# Fitting a nanobody to a PilZ domain

How does a binder grip a surface where aromatic rings and prolines sit beside charged side chains? It has to cover the greasy parts without leaving a charge buried and unpaired. That is the problem at this site on a PilZ domain-containing protein from Pseudidiomarina.

Target sequence: MATKRLNIDTEEQLRRAYMPFIKQGALFVATDDPYKLGDELTLVVRLPEDTEDTLVKGTVVWLSPATASTSDLRGIGVQFRDDKSHLRNRIETKLGNFGESASPTATM

Starting nanobody: EVQLVESGGGLVQAGGSLGLSCSASGLTFSNYIMGWYRQAPGKQREFVARIYFGDYTYYADTVKGRFTISRDNAKNTVYLQMNSLKPEDTAVYYCSSALPGGPDYWGQGTLVTVSS

This is the structural model for those sequences.
């Protein structure tokens, strides 16, 4: 199982990388490595202003479109599989906007 | 090349409503996350709203419940319906587009002025 490190330095970088439309949450990971949908990997994530890394297992559920321009970052979307450290919740807390105004996919 | 063109800005009284639109060209629109940012005089540009795939939406706290973002992929257009407008909503509103993780493309902006 491959491991990818993702250091996210700013709130805006986190907003760009976070994929809230994917069930359970996901992060975009820039890579030219040849992943395919369903591949599994471990993410080592450093969130903005955090001093510690967070590990989460994930599944590739999104790939950069073939029509992406050379200006776009190529990469993968990695869905959180077993989020024991509550990475999704910590991301949404740092972004500050999901807990109240976001329309989660289901009634609570 | 990517071009984003906003329209619909203008002067509106507090408590009123205004709809913005943004036409996109030079991209495969359905592949892009669309959004709105705004910049008030003397302030940094701030996030307002984003619309993702499957029409999942996300809003800044300051506009929750008052603003609605939507998109029409057939027309390559994203919309921002602004209701219950306040003087602090006065800003230049910018349309944005991006792939996940990628850089934004920006429009030129449209001015919204909310008078008390």

Every structure and binding effect described here is computed, and none is measured. Numbering runs sequentially along each chain, with no antibody scheme. All mutations are in the binder, and each mutant is compared with the parent sequence, the best design so far.

## Mutant 1

Q: F53 in CDR2 rests against target F21, while D104 in CDR3 forms a salt bridge with target R16, near target E12. What follows from F to W at position 53 and D to E at position 104?

A: Predicted binding is sharply reduced, and no reliable pose emerges. Both side chains keep their character but grow, so either may fit poorly.

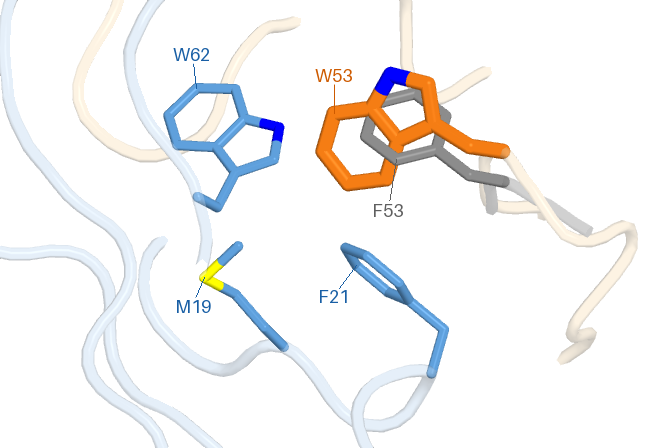
F to W at position 53, overlaid on the parent's pose near target M19, F21 and W62, with old side chains gray, new ones orange and target residues blue. Dashes in these pictures mark polar contacts in a single prediction; only those that persist from model to model count as bonds in the text.

## Mutant 2

Q: Y58 in CDR2 hydrogen-bonds to target N97 and lies against it and F98. G102 in CDR3 grazes target R16 and L73. What about Y to S at position 58 with G to A at position 102?

A: The pair is predicted to be very harmful, leaving the binder's placement uncertain. Serine may cover F98 poorly, or alanine may constrain the loop.

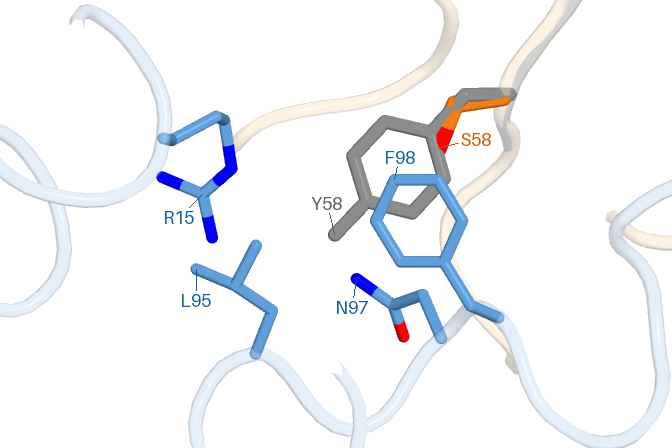
Y to S at position 58, overlaid on the parent's pose near target N97 and F98.

## Mutant 3

Q: In CDR3, L99 nestles against target P65, A68 and D72, and P103 brushes target R16, S71 and D72. How do L to E at position 99 and P to W at position 103 fare?

A: They are predicted to destabilize the complex severely, with no dependable pose. Glutamate could repel D72, and tryptophan could disturb a loop shaped by proline.

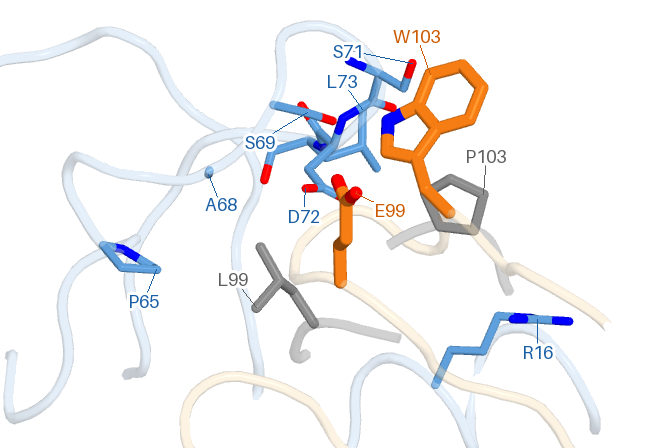
L to E at position 99 and P to W at position 103, overlaid on the parent's pose near target P65, S71 and D72.

## Mutant 4

Q: N31 in CDR1 touches target P65, and Y52 in CDR2 covers target P20 and F21. Suppose we make N to V at position 31 and Y to K at position 52?

A: This mutant is predicted to bind far worse and cannot be placed confidently. A charge facing nonpolar rings is a plausible cause, though valine may contribute.

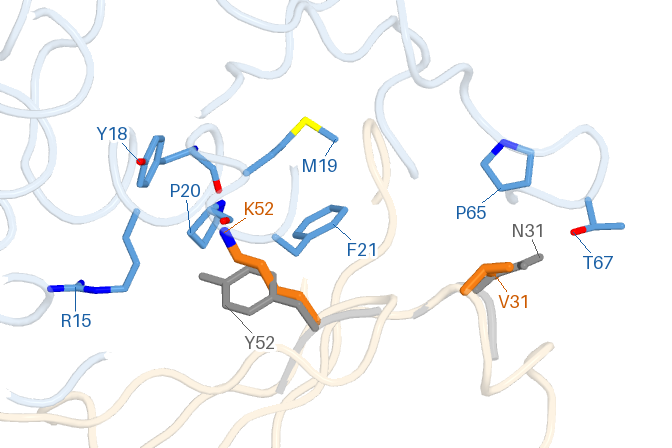
N to V at position 31 and Y to K at position 52, overlaid on the parent's pose near target P20, F21 and P65.

## Mutant 5

Q: Y32 in CDR1 hydrogen-bonds to target D72, while Y59 just reaches target N97. What comes of Y to N at position 32 and Y to S at position 59?

A: Predicted binding falls steeply, and the pose is unresolved. Asparagine may be too short to reach D72, but serine's share is unknown.

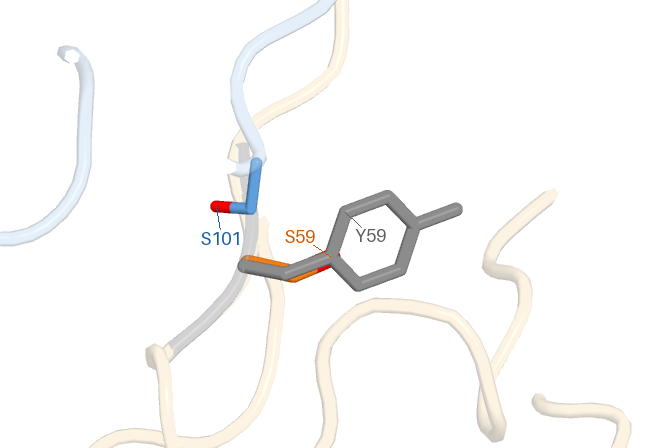
Y to S at position 59, overlaid on the parent's pose near target S101.

## Mutant 6

Q: R50 in CDR2 lies against target R15, and Y52 against target P20 and F21. What do R to K at position 50 and Y to P at position 52 do?

A: They are predicted to impair binding. K50 has no lasting contact, and P52 keeps only F21. The binder shifts: its I33 gains target F21 and its F53 gains target W62, while its Y56 loses F21 and its Y58 loses F98. The new contacts apparently fail to compensate.

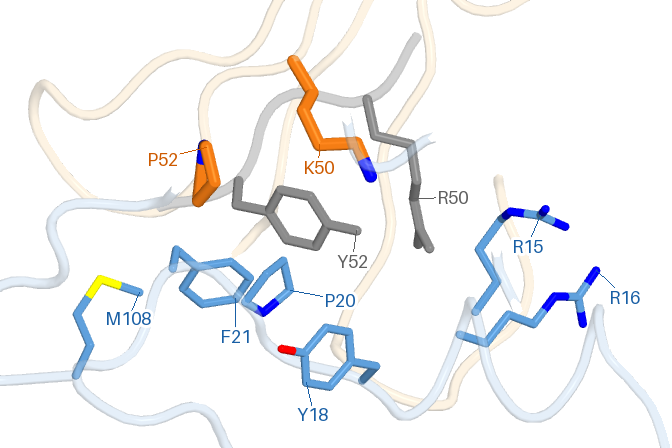
R to K at position 50 and Y to P at position 52, near target R15, P20 and F21.

## Mutant 7

Q: Take Y52, on target P20 and F21, and P103, skimming target R16, S71 and D72. What happens with Y to H at position 52 and P to K at position 103?

A: Predicted binding is greatly reduced, without a trustworthy pose. The smaller, more polar histidine may cover the patch poorly, or losing proline may loosen CDR3.

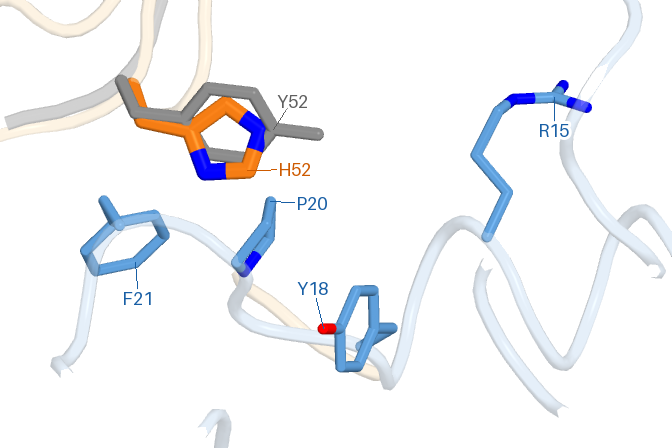
Y to H at position 52, near target P20 and F21.

## Mutant 8

Q: Y56 in CDR2 also covers target P20 and F21, and G101 in CDR3 shares a backbone hydrogen bond with target R16. How about Y to F at position 56 and G to A at position 101?

A: Together they are predicted to be very harmful, and no convincing pose remains. Where backbones meet so closely, even a methyl group may intrude, though neither mutation is tested alone.

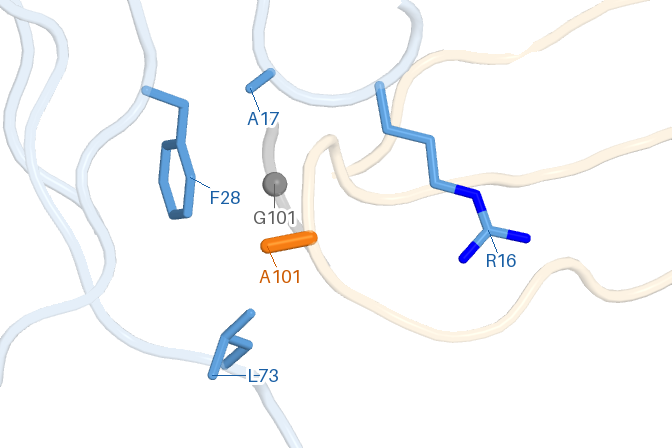
G to A at position 101, near target R16, A17 and F28.

## Mutant 9

Q: R50 contacts target R15, and F53 contacts target F21. What is the effect of R to I at position 50 and F to Y at position 53?

A: The mutant is predicted to bind much worse, with its placement in doubt. Isoleucine lacks arginine's reach, and tyrosine may push a hydroxyl into nonpolar surroundings.

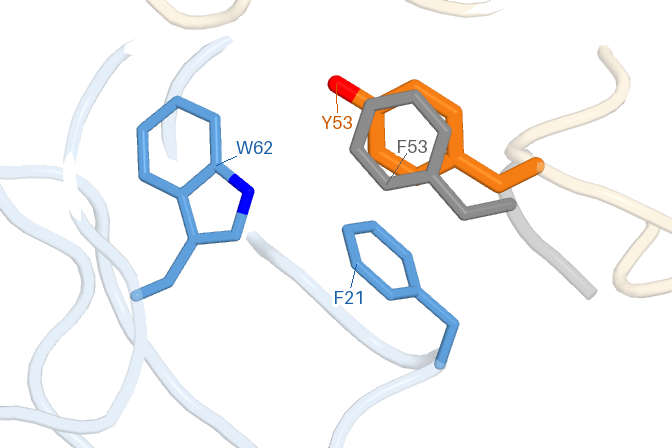
F to Y at position 53, near target F21 and W62.

## Mutant 10

Q: Y58 meets target N97 and F98, and P100 in CDR3 tucks against target M19, F28 and W62. What should we expect from Y to F at position 58 and P to F at position 100?

A: These are predicted to destabilize the complex badly, and no clear pose appears. Position 58 loses its hydrogen-bonding hydroxyl, but crowding of proline's niche seems the likelier cause.

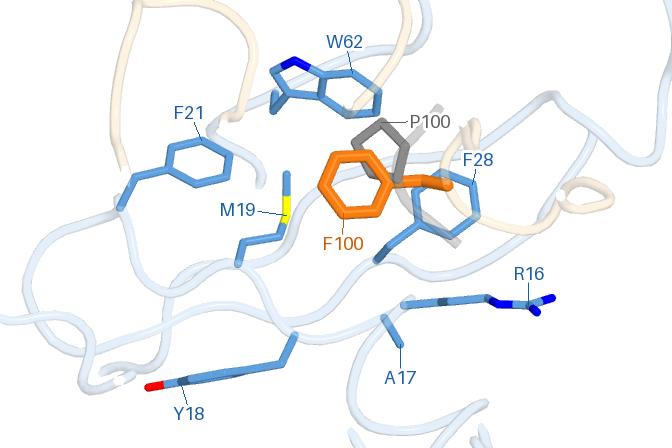
P to F at position 100, near target M19, F28 and W62.

## Mutant 11

Q: Y59 grazes target N97, and the G101 backbone bonds to target R16. Where do Y to F at position 59 and G to F at position 101 lead?

A: They are predicted to impair binding severely, leaving no credible pose. As with alanine, a side chain at 101 may keep the backbones apart.

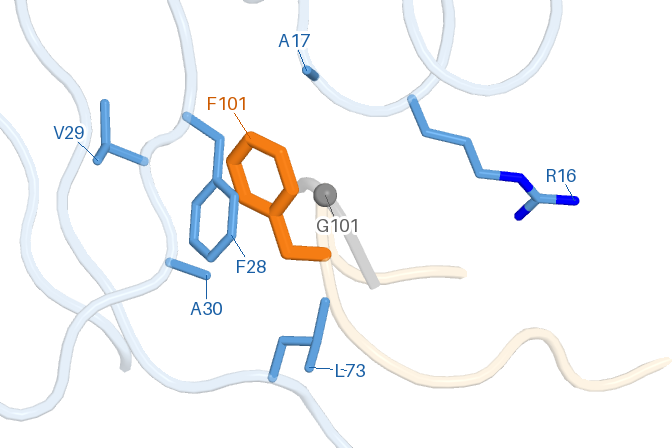
G to F at position 101, overlaid on the parent's pose near target R16, F28 and L73.

## Mutant 12

Q: Y52 covers target P20 and F21, while Y58 engages target N97 and F98. What results from Y to H at position 52 and Y to A at position 58?

A: Predicted binding drops sharply, and the pose is again uncertain. Shrinking both side chains probably sacrifices too much nonpolar contact.

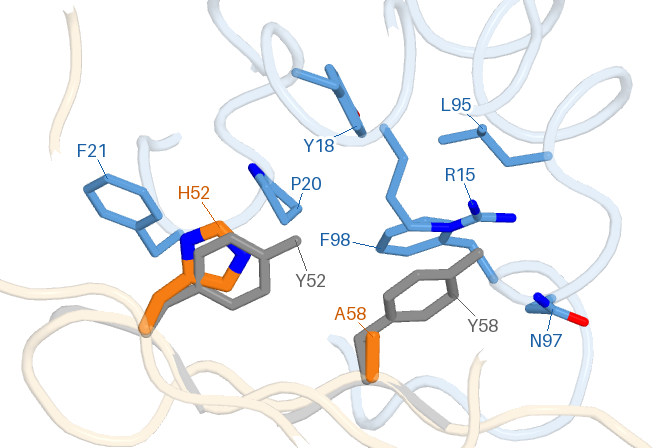
Y to H at position 52 and Y to A at position 58, overlaid on the parent's pose near target P20, F21 and F98.

## Mutant 13

Q: Y56 leans on target P20 and F21, and D104 pairs with target R16. How does Y to F at position 56 do alongside D to S at position 104?

A: The combination is predicted to be harmful. In a shifted pose, F56 keeps both partners and adds target P104, while the binder's S104 makes no stable contact. The lost salt bridge is the likelier culprit.

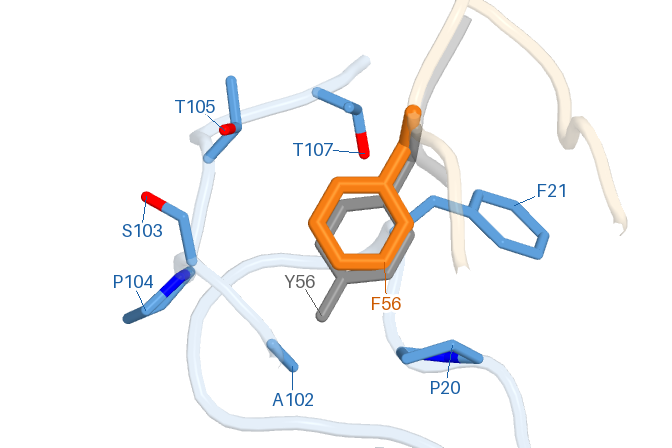
Y to F at position 56, near target P20, F21 and P104.

## Mutant 14

Q: Y58 hydrogen-bonds to target N97 and rests on it and F98, while Y59 only brushes N97. What of Y to V at position 58 and Y to Q at position 59?

A: Predicted binding is improved, and this mutant becomes the parent sequence. V58 touches both residues without the hydrogen bond, and Q59 remains peripheral. Valine may supply enough nonpolar surface, but the contacts do not explain the gain or show which mutation earns it.

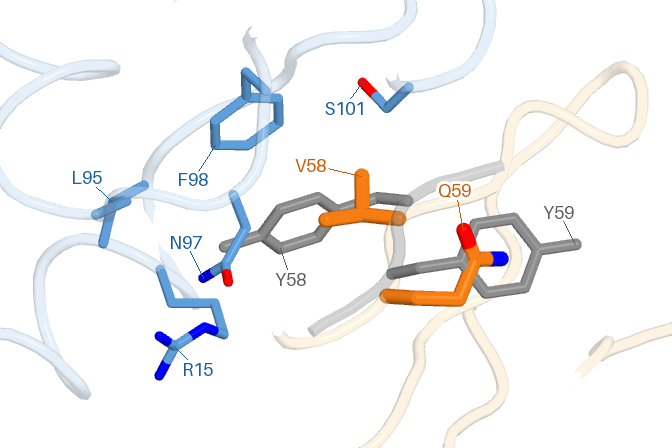
Y to V at position 58 and Y to Q at position 59, near target N97 and F98.

## Mutant 15

Q: G101 bonds to the backbone of target R16, and G102 lightly touches target R16 and L73. What happens after G to R at position 101 and G to F at position 102?

A: This mutant is predicted to bind far worse, with no reliable placement. The turn probably needs glycine's small size or flexibility.

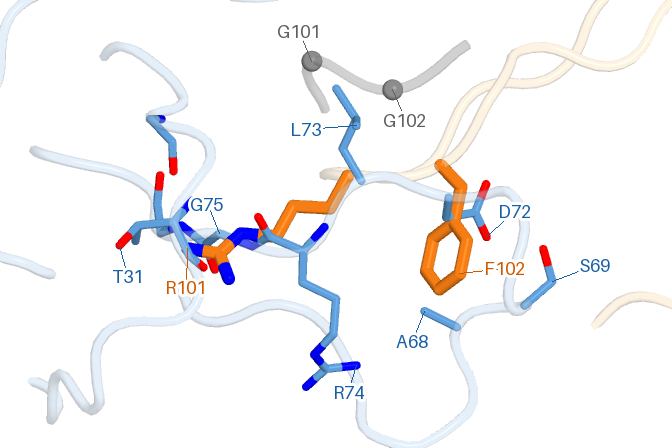
G to R at position 101 and G to F at position 102, overlaid on the parent's pose near target D72 and L73.

## Mutant 16

Q: F53 touches target F21, and in this parent Y56 touches target P20, F21 and A102. How do F to M at position 53 and Y to F at position 56 fare?

A: They are predicted to improve binding, and both join the parent sequence. M53 retains F21, while F56 keeps P20 and F21 but leaves A102. Flexible methionine and a ring without a hydroxyl may suit this greasy patch, though the credit cannot be divided.

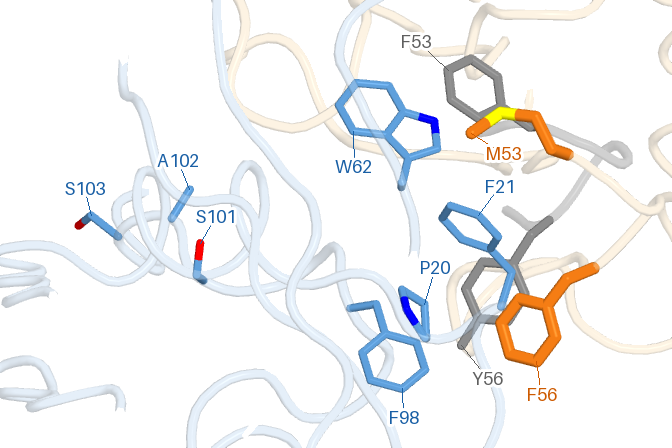
F to M at position 53 and Y to F at position 56, near target P20, F21 and W62.

## Mutant 17

Q: F56 covers target P20 and F21, and L99 sits against target P65, A68 and D72. What follows from F to Y at position 56 and L to A at position 99?

A: The pair is predicted to be very harmful. Y56 keeps its partners and regains target A102, and the binder's Q59 gains a hydrogen bond to target S103, but A99 holds no lasting contact. Since earlier parents tolerate Y56, losing leucine is the stronger suspect.

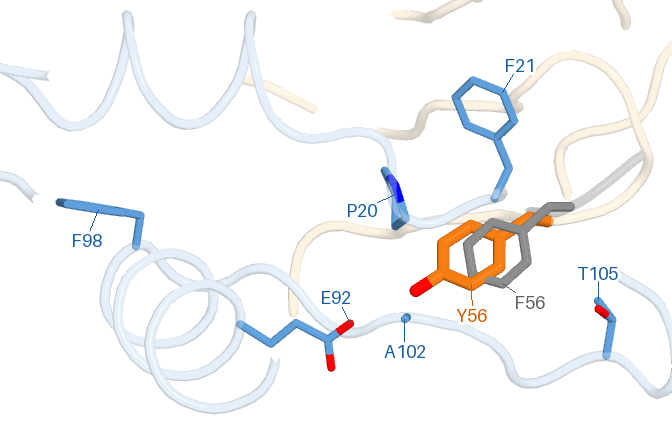
F to Y at position 56, near target P20, F21 and A102.

## What this target wants

The best design is mutant 16, which carries M53, F56, V58 and Q59. It is predicted to bind far better than the start, with a confidently modelled interface.

Final nanobody: EVQLVESGGGLVQAGGSLGLSCSASGLTFSNYIMGWYRQAPGKQREFVARIYMGDFTVQADTVKGRFTISRDNAKNTVYLQMNSLKPEDTAVYYCSSALPGGPDYWGQGTLVTVSS

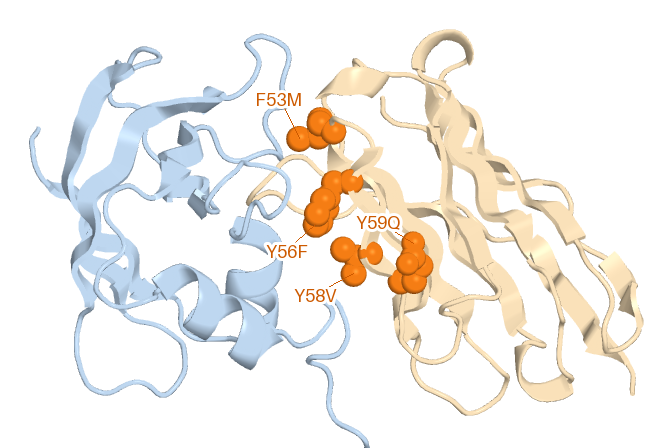
The final complex, with the target pale blue, the binder pale orange and the changed side chains as orange spheres.

Because mutations come in pairs, the preferences at each position are inferences. In CDR2, the predictions favor nonpolar cover for target P20 and F21, supplied by Y52, M53 and F56, with compact V58 against target F98. They also favor keeping R50, which lies against target R15 despite the like charge.

In CDR3, they favor leucine at 99 against target P65 and A68, proline at 100 against target M19, F28 and W62, and glycine at 101 for the backbone bond to target R16. Binder G102 and P103 are best retained too. The polar anchors are binder D104, which in the final model pairs with target R15 and R16, and binder Y32 and Y105, which hydrogen-bond to target D72 and S69 respectively.

The predictions argue against added bulk at binder positions 100 to 103, a charged or much smaller residue at 99, replacing the tyrosine at 52, larger rings at 53, and giving up the aspartate at 104.